# A nanobody against a helix-turn-helix protein

A phenylalanine sits on a helix of the target, a helix-turn-helix protein from Desulfovibrionaceae, among hydrophobic neighbours and a few polar side chains. The starting nanobody covers this patch. All structures and binding outcomes here come from computation, and none has been measured.

Target sequence: MINQTSDSAQAPFTAETIPTHFLRRAWMENIGLTNVKLAKRFDLTPARVSSIIRGGECPQKYIDILRKEYEMPEDLLPDRSIEKPGPKPKTK

Starting nanobody: QLQLVESGGGLVQAGGSLRLSCTASGSSRLMGWFRQGPGKEREFVAVIHRISGSTYYVDSVKGRFTISRDNAKNTLYLQMNSLKSEDTAVYYCAAIGVLTGIIYYWGKGTRVTVSS

Co-folded model of the target and the binder:
């Protein structure tokens, strides 16, 4: 939810705004959450987590963990990707 | 109630320099500068995380503007060098809360006019 308490809260920011990935990383730093800790929790590489945090598309299951377990604010959650059986657990 | 007061705006010739200041009545880990040029929407300029020191700049000001903060004085700065006429705008200091969502707290702005 966008805060409306300031005189300029309704100003249109869509042209050039703070990138969400910077805000997401700042939030993570505030609570001591690192890409390494997330990689362990998600069973992913730190590089894959870094891609997700920088604004890559994120499977819903990880969004659910960020929302429920870590209480990441809705405005900061990664964008949802199309999650399909097969591609992600591909054989060697 | 968080209050932000900008200062340091003025008239400057192209190629010149100006330093903006913003004094905050409280603290936020994220603070930044935005600007609104004549007939334009407010746009992001620069942001800093007060603890880690991480910064981010809009491409049009990279290499010319430097955001910094004096935590002891609770003051945010924007050093603007190599000013261009397109930098003419009202510059706003902002505090950004991210704890429960993205929340902006704005100052009233300081005017910068860059003449040719």

Residues are numbered sequentially along each chain, not by an antibody scheme. Each mutant is compared with the template, the best design up to that point.

## The third binding loop

Binder Tyr104 only grazes target Ile18. What does Y104T do?

Prediction: Computed binding goes down, and tyrosine stays. The mutant has no reliable pose, so its contacts cannot explain the loss. The aromatic ring may support the binder's own loop in a way that the smaller threonine cannot.

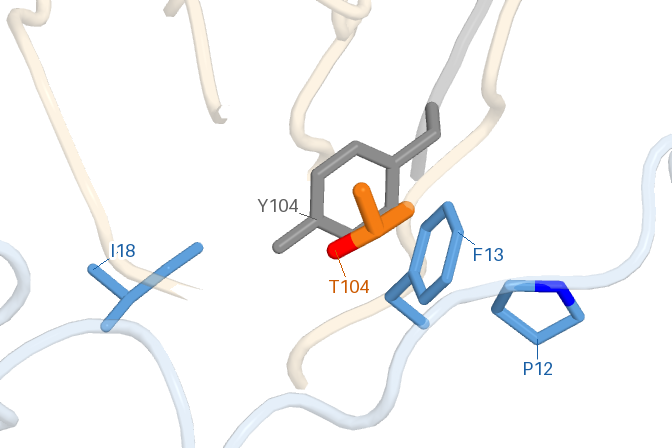
Y104T near target Pro12, Phe13 and Ile18, with the old side chain gray, the new one orange and target residues blue. Only one of the repeated predictions is pictured each time, with dashes for its possible hydrogen bonds; the description keeps to bonds found in a majority of the models.

How does Y105H, one position along, fare?

Prediction: It gives a predicted loss and is dropped. Binder Tyr105 has no consistent contact with the target, and the mutant cannot be placed with confidence. Any role for this tyrosine is probably indirect.

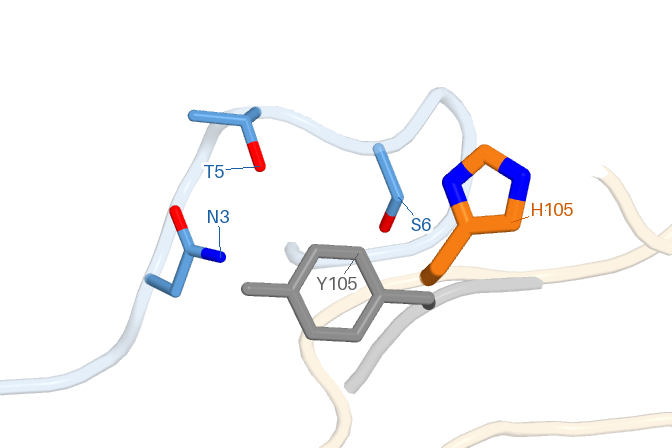
Y105H laid onto the template's pose, with target Asn3, Thr5 and Ser6.

What follows when V98Y puts an aromatic ring in this loop?

Prediction: Computed binding falls, so valine remains. Binder Val98 rests against target Leu23 and Trp27, whereas the mutant finds no dependable pose. Tyrosine may be too bulky for that hydrophobic space.

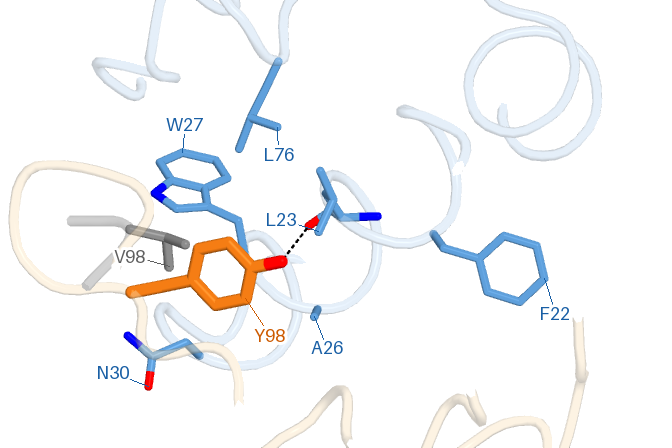
V98Y among target Phe22, Leu23, Ala26, Trp27, Asn30 and Leu76.

## The first loop and the target helix

Binder Leu30 lies against target Phe22, Leu23 and Ala26. What is the effect of L30K?

Prediction: The predicted loss is large, and leucine is retained. No trustworthy pose emerges. A likely reason is that lysine would have to bury its charge against a nonpolar surface.

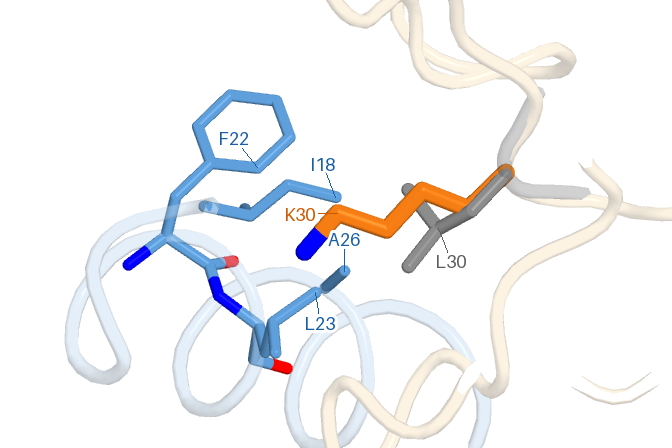
L30K laid onto the template's pose, with target Ile18, Phe22, Leu23 and Ala26.

What comes of reversing a charge with R29D?

Prediction: Computed binding goes up, and this mutant becomes the template. Binder Arg29 hydrogen-bonds to target Asn30, and aspartate keeps such a bond while also nestling against that residue. The shorter side chain may fit this polar spot more closely.

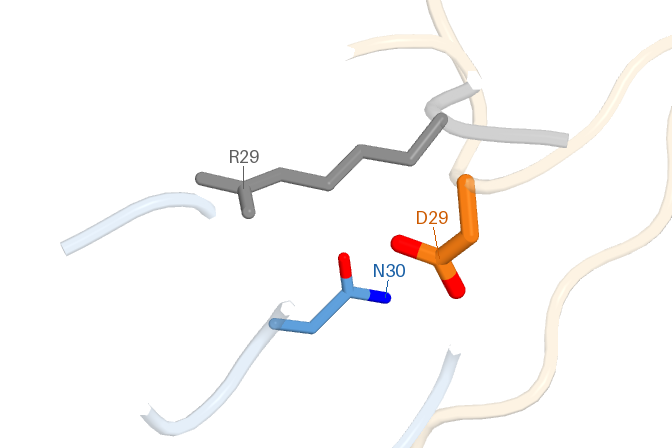
R29D beside target Asn30, with the old binder laid onto the new pose.

## Along the third loop

Does the altered branching of L99I matter?

Prediction: Computed binding is about level, and the template stands. The backbone hydrogen bond between binder Leu99 and target Trp27 gives way to an isoleucine contact with target Pro73. The pose moves, adding contacts such as a backbone bond from binder Gly101 to target Ala15, while binder Val98 and Ile102 leave target Leu23. These exchanges appear to cancel.

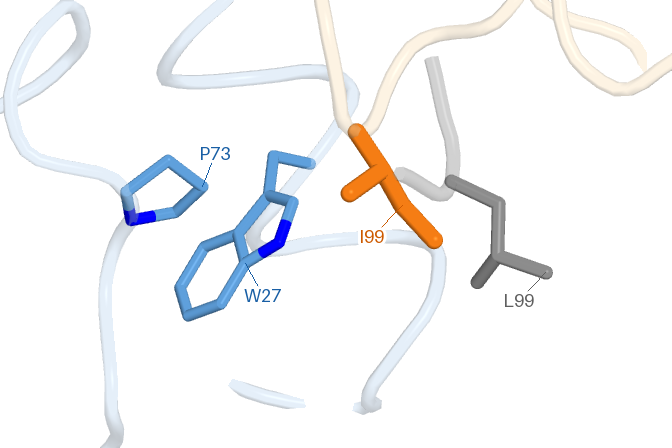
L99I with target Trp27 and Pro73.

What happens when I103K replaces a hydrophobic side chain with a charged one?

Prediction: A predicted gain results, and the change joins the template. Neither side chain touches the target steadily. Elsewhere, binder Val98 reaches target Ala26, and binder His49 loses a hydrogen bond to target Asn30. These contacts offer no clear explanation, though lysine may better suit a position facing water.

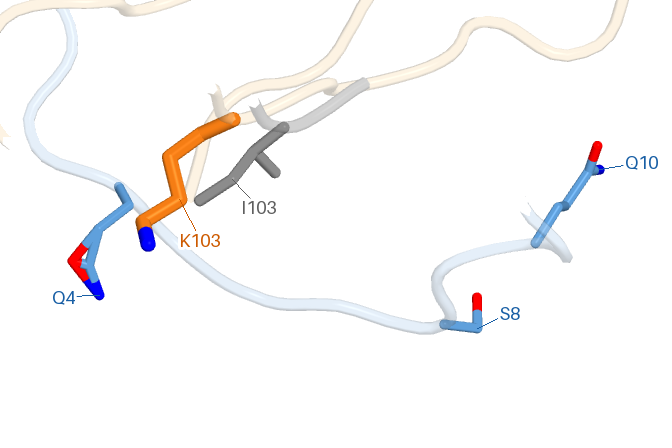
I103K with target Gln4, Ser8 and Gln10.

## Around the target's acidic residues

Binder Ser52 just brushes target Glu29. How does S52Y compare?

Prediction: There is little difference in computed binding, so serine stays. Tyrosine lies against target Glu29 and hydrogen-bonds to its backbone, but binder Ser54 loses touch with target Phe22, perhaps offsetting the additions.

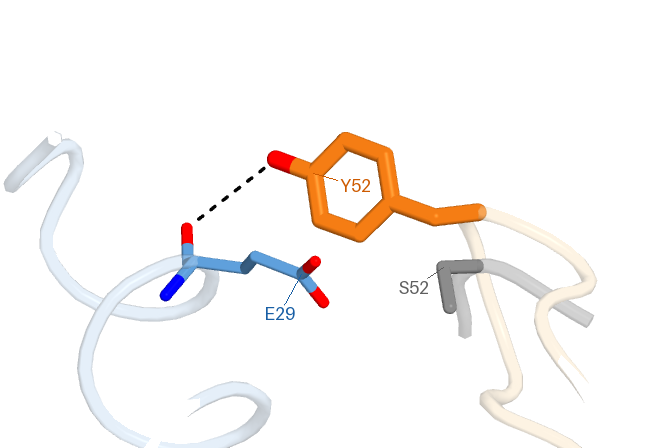
S52Y beside target Glu29.

Binder Gly101 skims target Pro73 and Asp75. What does G101K bring?

Prediction: It brings a predicted loss and is set aside. Lysine only grazes Pro73 and forms no salt bridge with Asp75. Backbone hydrogen bonds disappear between binder Leu99 and target Trp27, and between binder Ile102 and target Asp75. Glycine's flexibility may allow the loop shape that makes them.

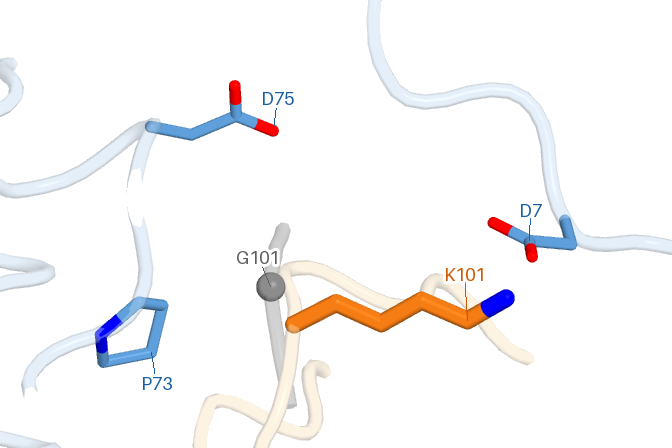
G101K with target Asp7, Pro73 and Asp75.

Binder His49 sits against target Ala26. What is expected of H49K?

Prediction: Computed binding rises sharply, making this the new template. Lysine keeps the Ala26 contact, runs along target Phe22 and Glu29, and forms a salt bridge with Glu29. The pose adjusts, so that binder Ile51 also meets Glu29 and binder Ser52 makes a backbone hydrogen bond with it. Lysine plausibly suits both surfaces, offering hydrocarbon to the nonpolar patch and a positive tip to the acid.

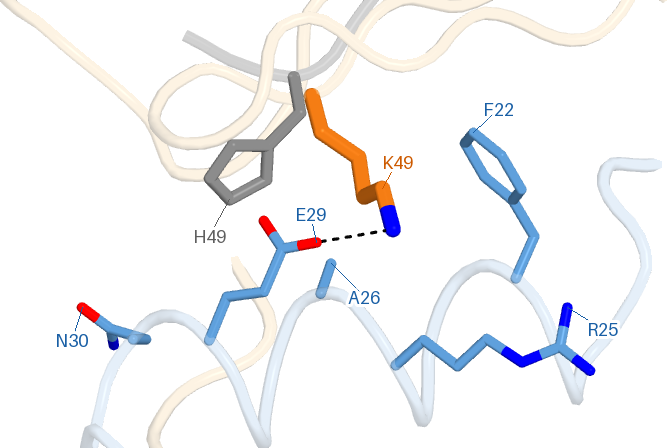
H49K with target Phe22, Arg25, Ala26, Glu29 and Asn30.

## Across the helix face

How does the extra carbon of V98L play out?

Prediction: Computed binding drops, and valine is kept. Leucine preserves the contacts with target Leu23, Ala26 and Trp27 and adds Leu76. However, binder Lys49 now sits near the like charge of target Arg25, binder Glu41 loses its hydrogen bond to target Thr14, and binder Phe44 no longer rests on target Glu16. As with tyrosine here, added bulk may disturb how the binder sits.

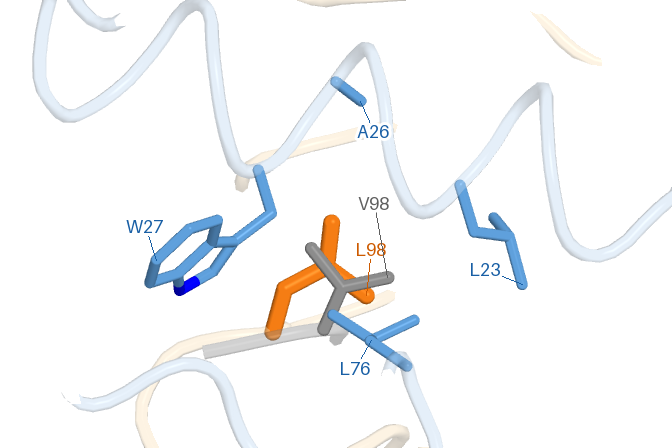
V98L among target Leu23, Ala26, Trp27 and Leu76.

What does removing a hydroxyl with Y56F do?

Prediction: Computed binding holds roughly steady, and the template is unchanged. Either ring covers target Pro19 and Phe22, suggesting that the hydroxyl adds little. The bond from binder Glu41 to target Thr14 is lost without evident cost.

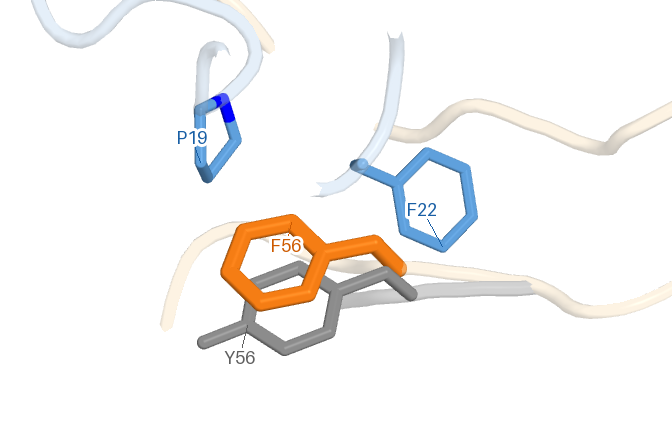
Y56F against target Pro19 and Phe22.

On the present template, what is the result of restoring arginine with D29R?

Prediction: The result is a predicted loss, so aspartate stays. Both residues touch target Asn30, but with arginine the binder moves. Its Leu30, Glu41 and Arg42 lose contacts with target Leu23, Thr14 and Phe13, respectively. Size or charge could be responsible, since the change alters both.

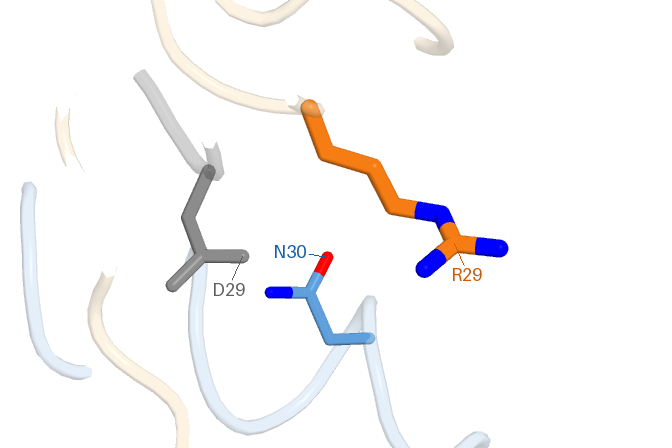
D29R beside target Asn30.

## The second loop and its flanking strands

Binder Val47 meets target Ile18 and Phe22. How does V47P fare?

Prediction: No clear gain or loss is predicted, and valine remains. Proline reaches the same target residues, although binder Ser54 slips off Phe22. Its nonpolar ring seems an adequate substitute.

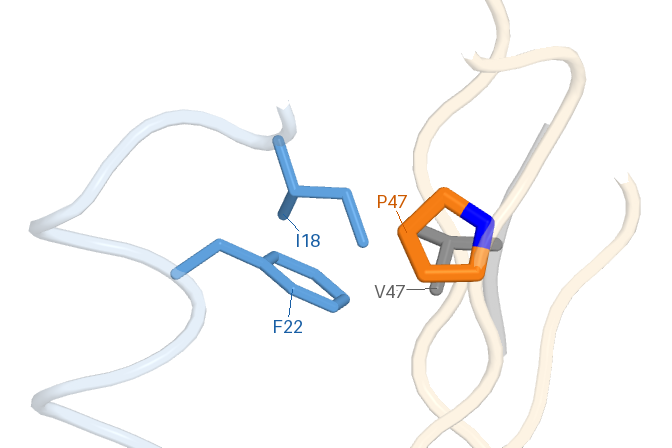
V47P with target Ile18 and Phe22.

What if K49N puts a shorter, neutral side chain opposite the helix?

Prediction: Computed binding goes down, and lysine keeps its place. Asparagine touches target Phe22 and hydrogen-bonds to Glu29, but the salt bridge and the Ala26 contact vanish. As the pose moves, binder Ile51 and Ser52 also lose their interactions with Glu29. Like histidine, asparagine probably lacks the reach and charge that suit this position.

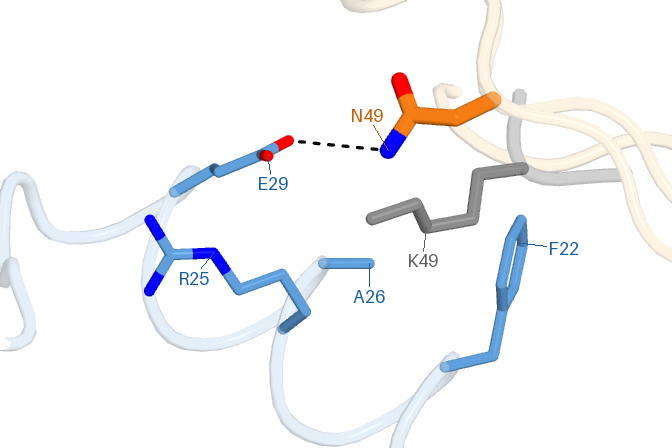
K49N with target Phe22, Arg25, Ala26 and Glu29.

What is the effect of trimming a side chain with V47A?

Prediction: It is roughly neutral for computed binding and is not carried forward. Alanine, like valine, touches target Ile18 and Phe22, while binder Ser54 again loses Phe22. The position appears to accept various small nonpolar residues.

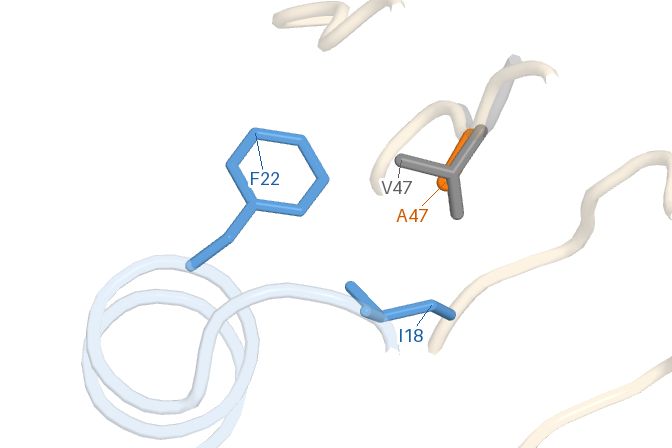
V47A with target Ile18 and Phe22.

Binder Thr55 lightly brushes target Phe22. What does T55F do?

Prediction: Computed binding stays about the same, and threonine is retained. Phenylalanine makes equally marginal contact with Phe22, so the larger side chain may point away from the interface.

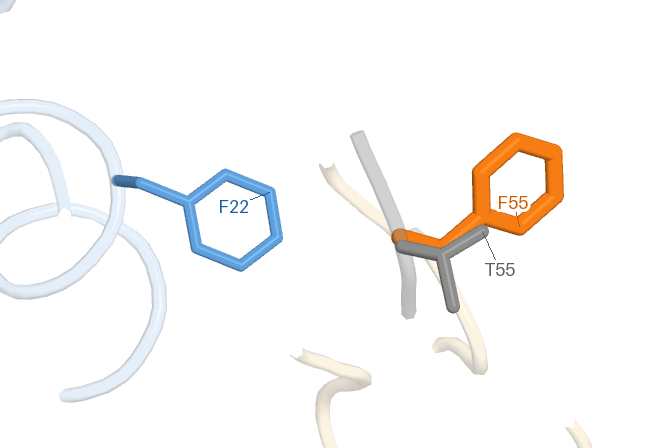
T55F near target Phe22.

## The whole interface

The best design carries R29D, H49K and I103K. It shows a large predicted gain over the start, and its interface is modelled with confidence.

Final nanobody: QLQLVESGGGLVQAGGSLRLSCTASGSSDLMGWFRQGPGKEREFVAVIKRISGSTYYVDSVKGRFTISRDNAKNTLYLQMNSLKSEDTAVYYCAAIGVLTGIKYYWGKGTRVTVSS

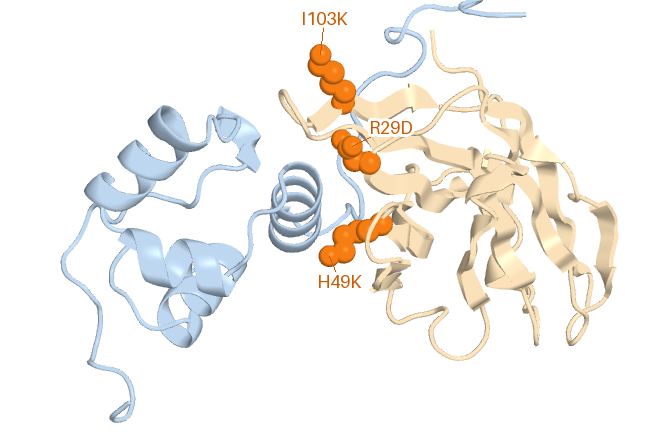
The final complex, with the target pale blue, the binder pale orange and side chains that differ from the start as orange spheres.

The predictions favor a closely fitted hydrophobic centre. Binder Leu30, Val98 and Ile102 together cover target Phe22, Leu23, Ala26, Trp27 and Leu76, joined by an aromatic ring at binder position 56 and a small nonpolar residue at 47. Binder Phe34, Phe44, Ile96 and Trp106 meet the target loop from Phe13 to Ile18, though no mutant tests them.

At the polar edge, the predictions favor a long, positive lysine at binder position 49 to pair with target Glu29, and aspartate over arginine at binder position 29, facing target Asn30. In the binder's third loop they prefer Gly101, Lys103, Tyr104 and Tyr105, despite little direct contact. They argue against a positive charge at binder position 30, extra bulk at 98 and a shorter, neutral residue at 49, while aromatic rings at 52 or 55 bring no predicted gain.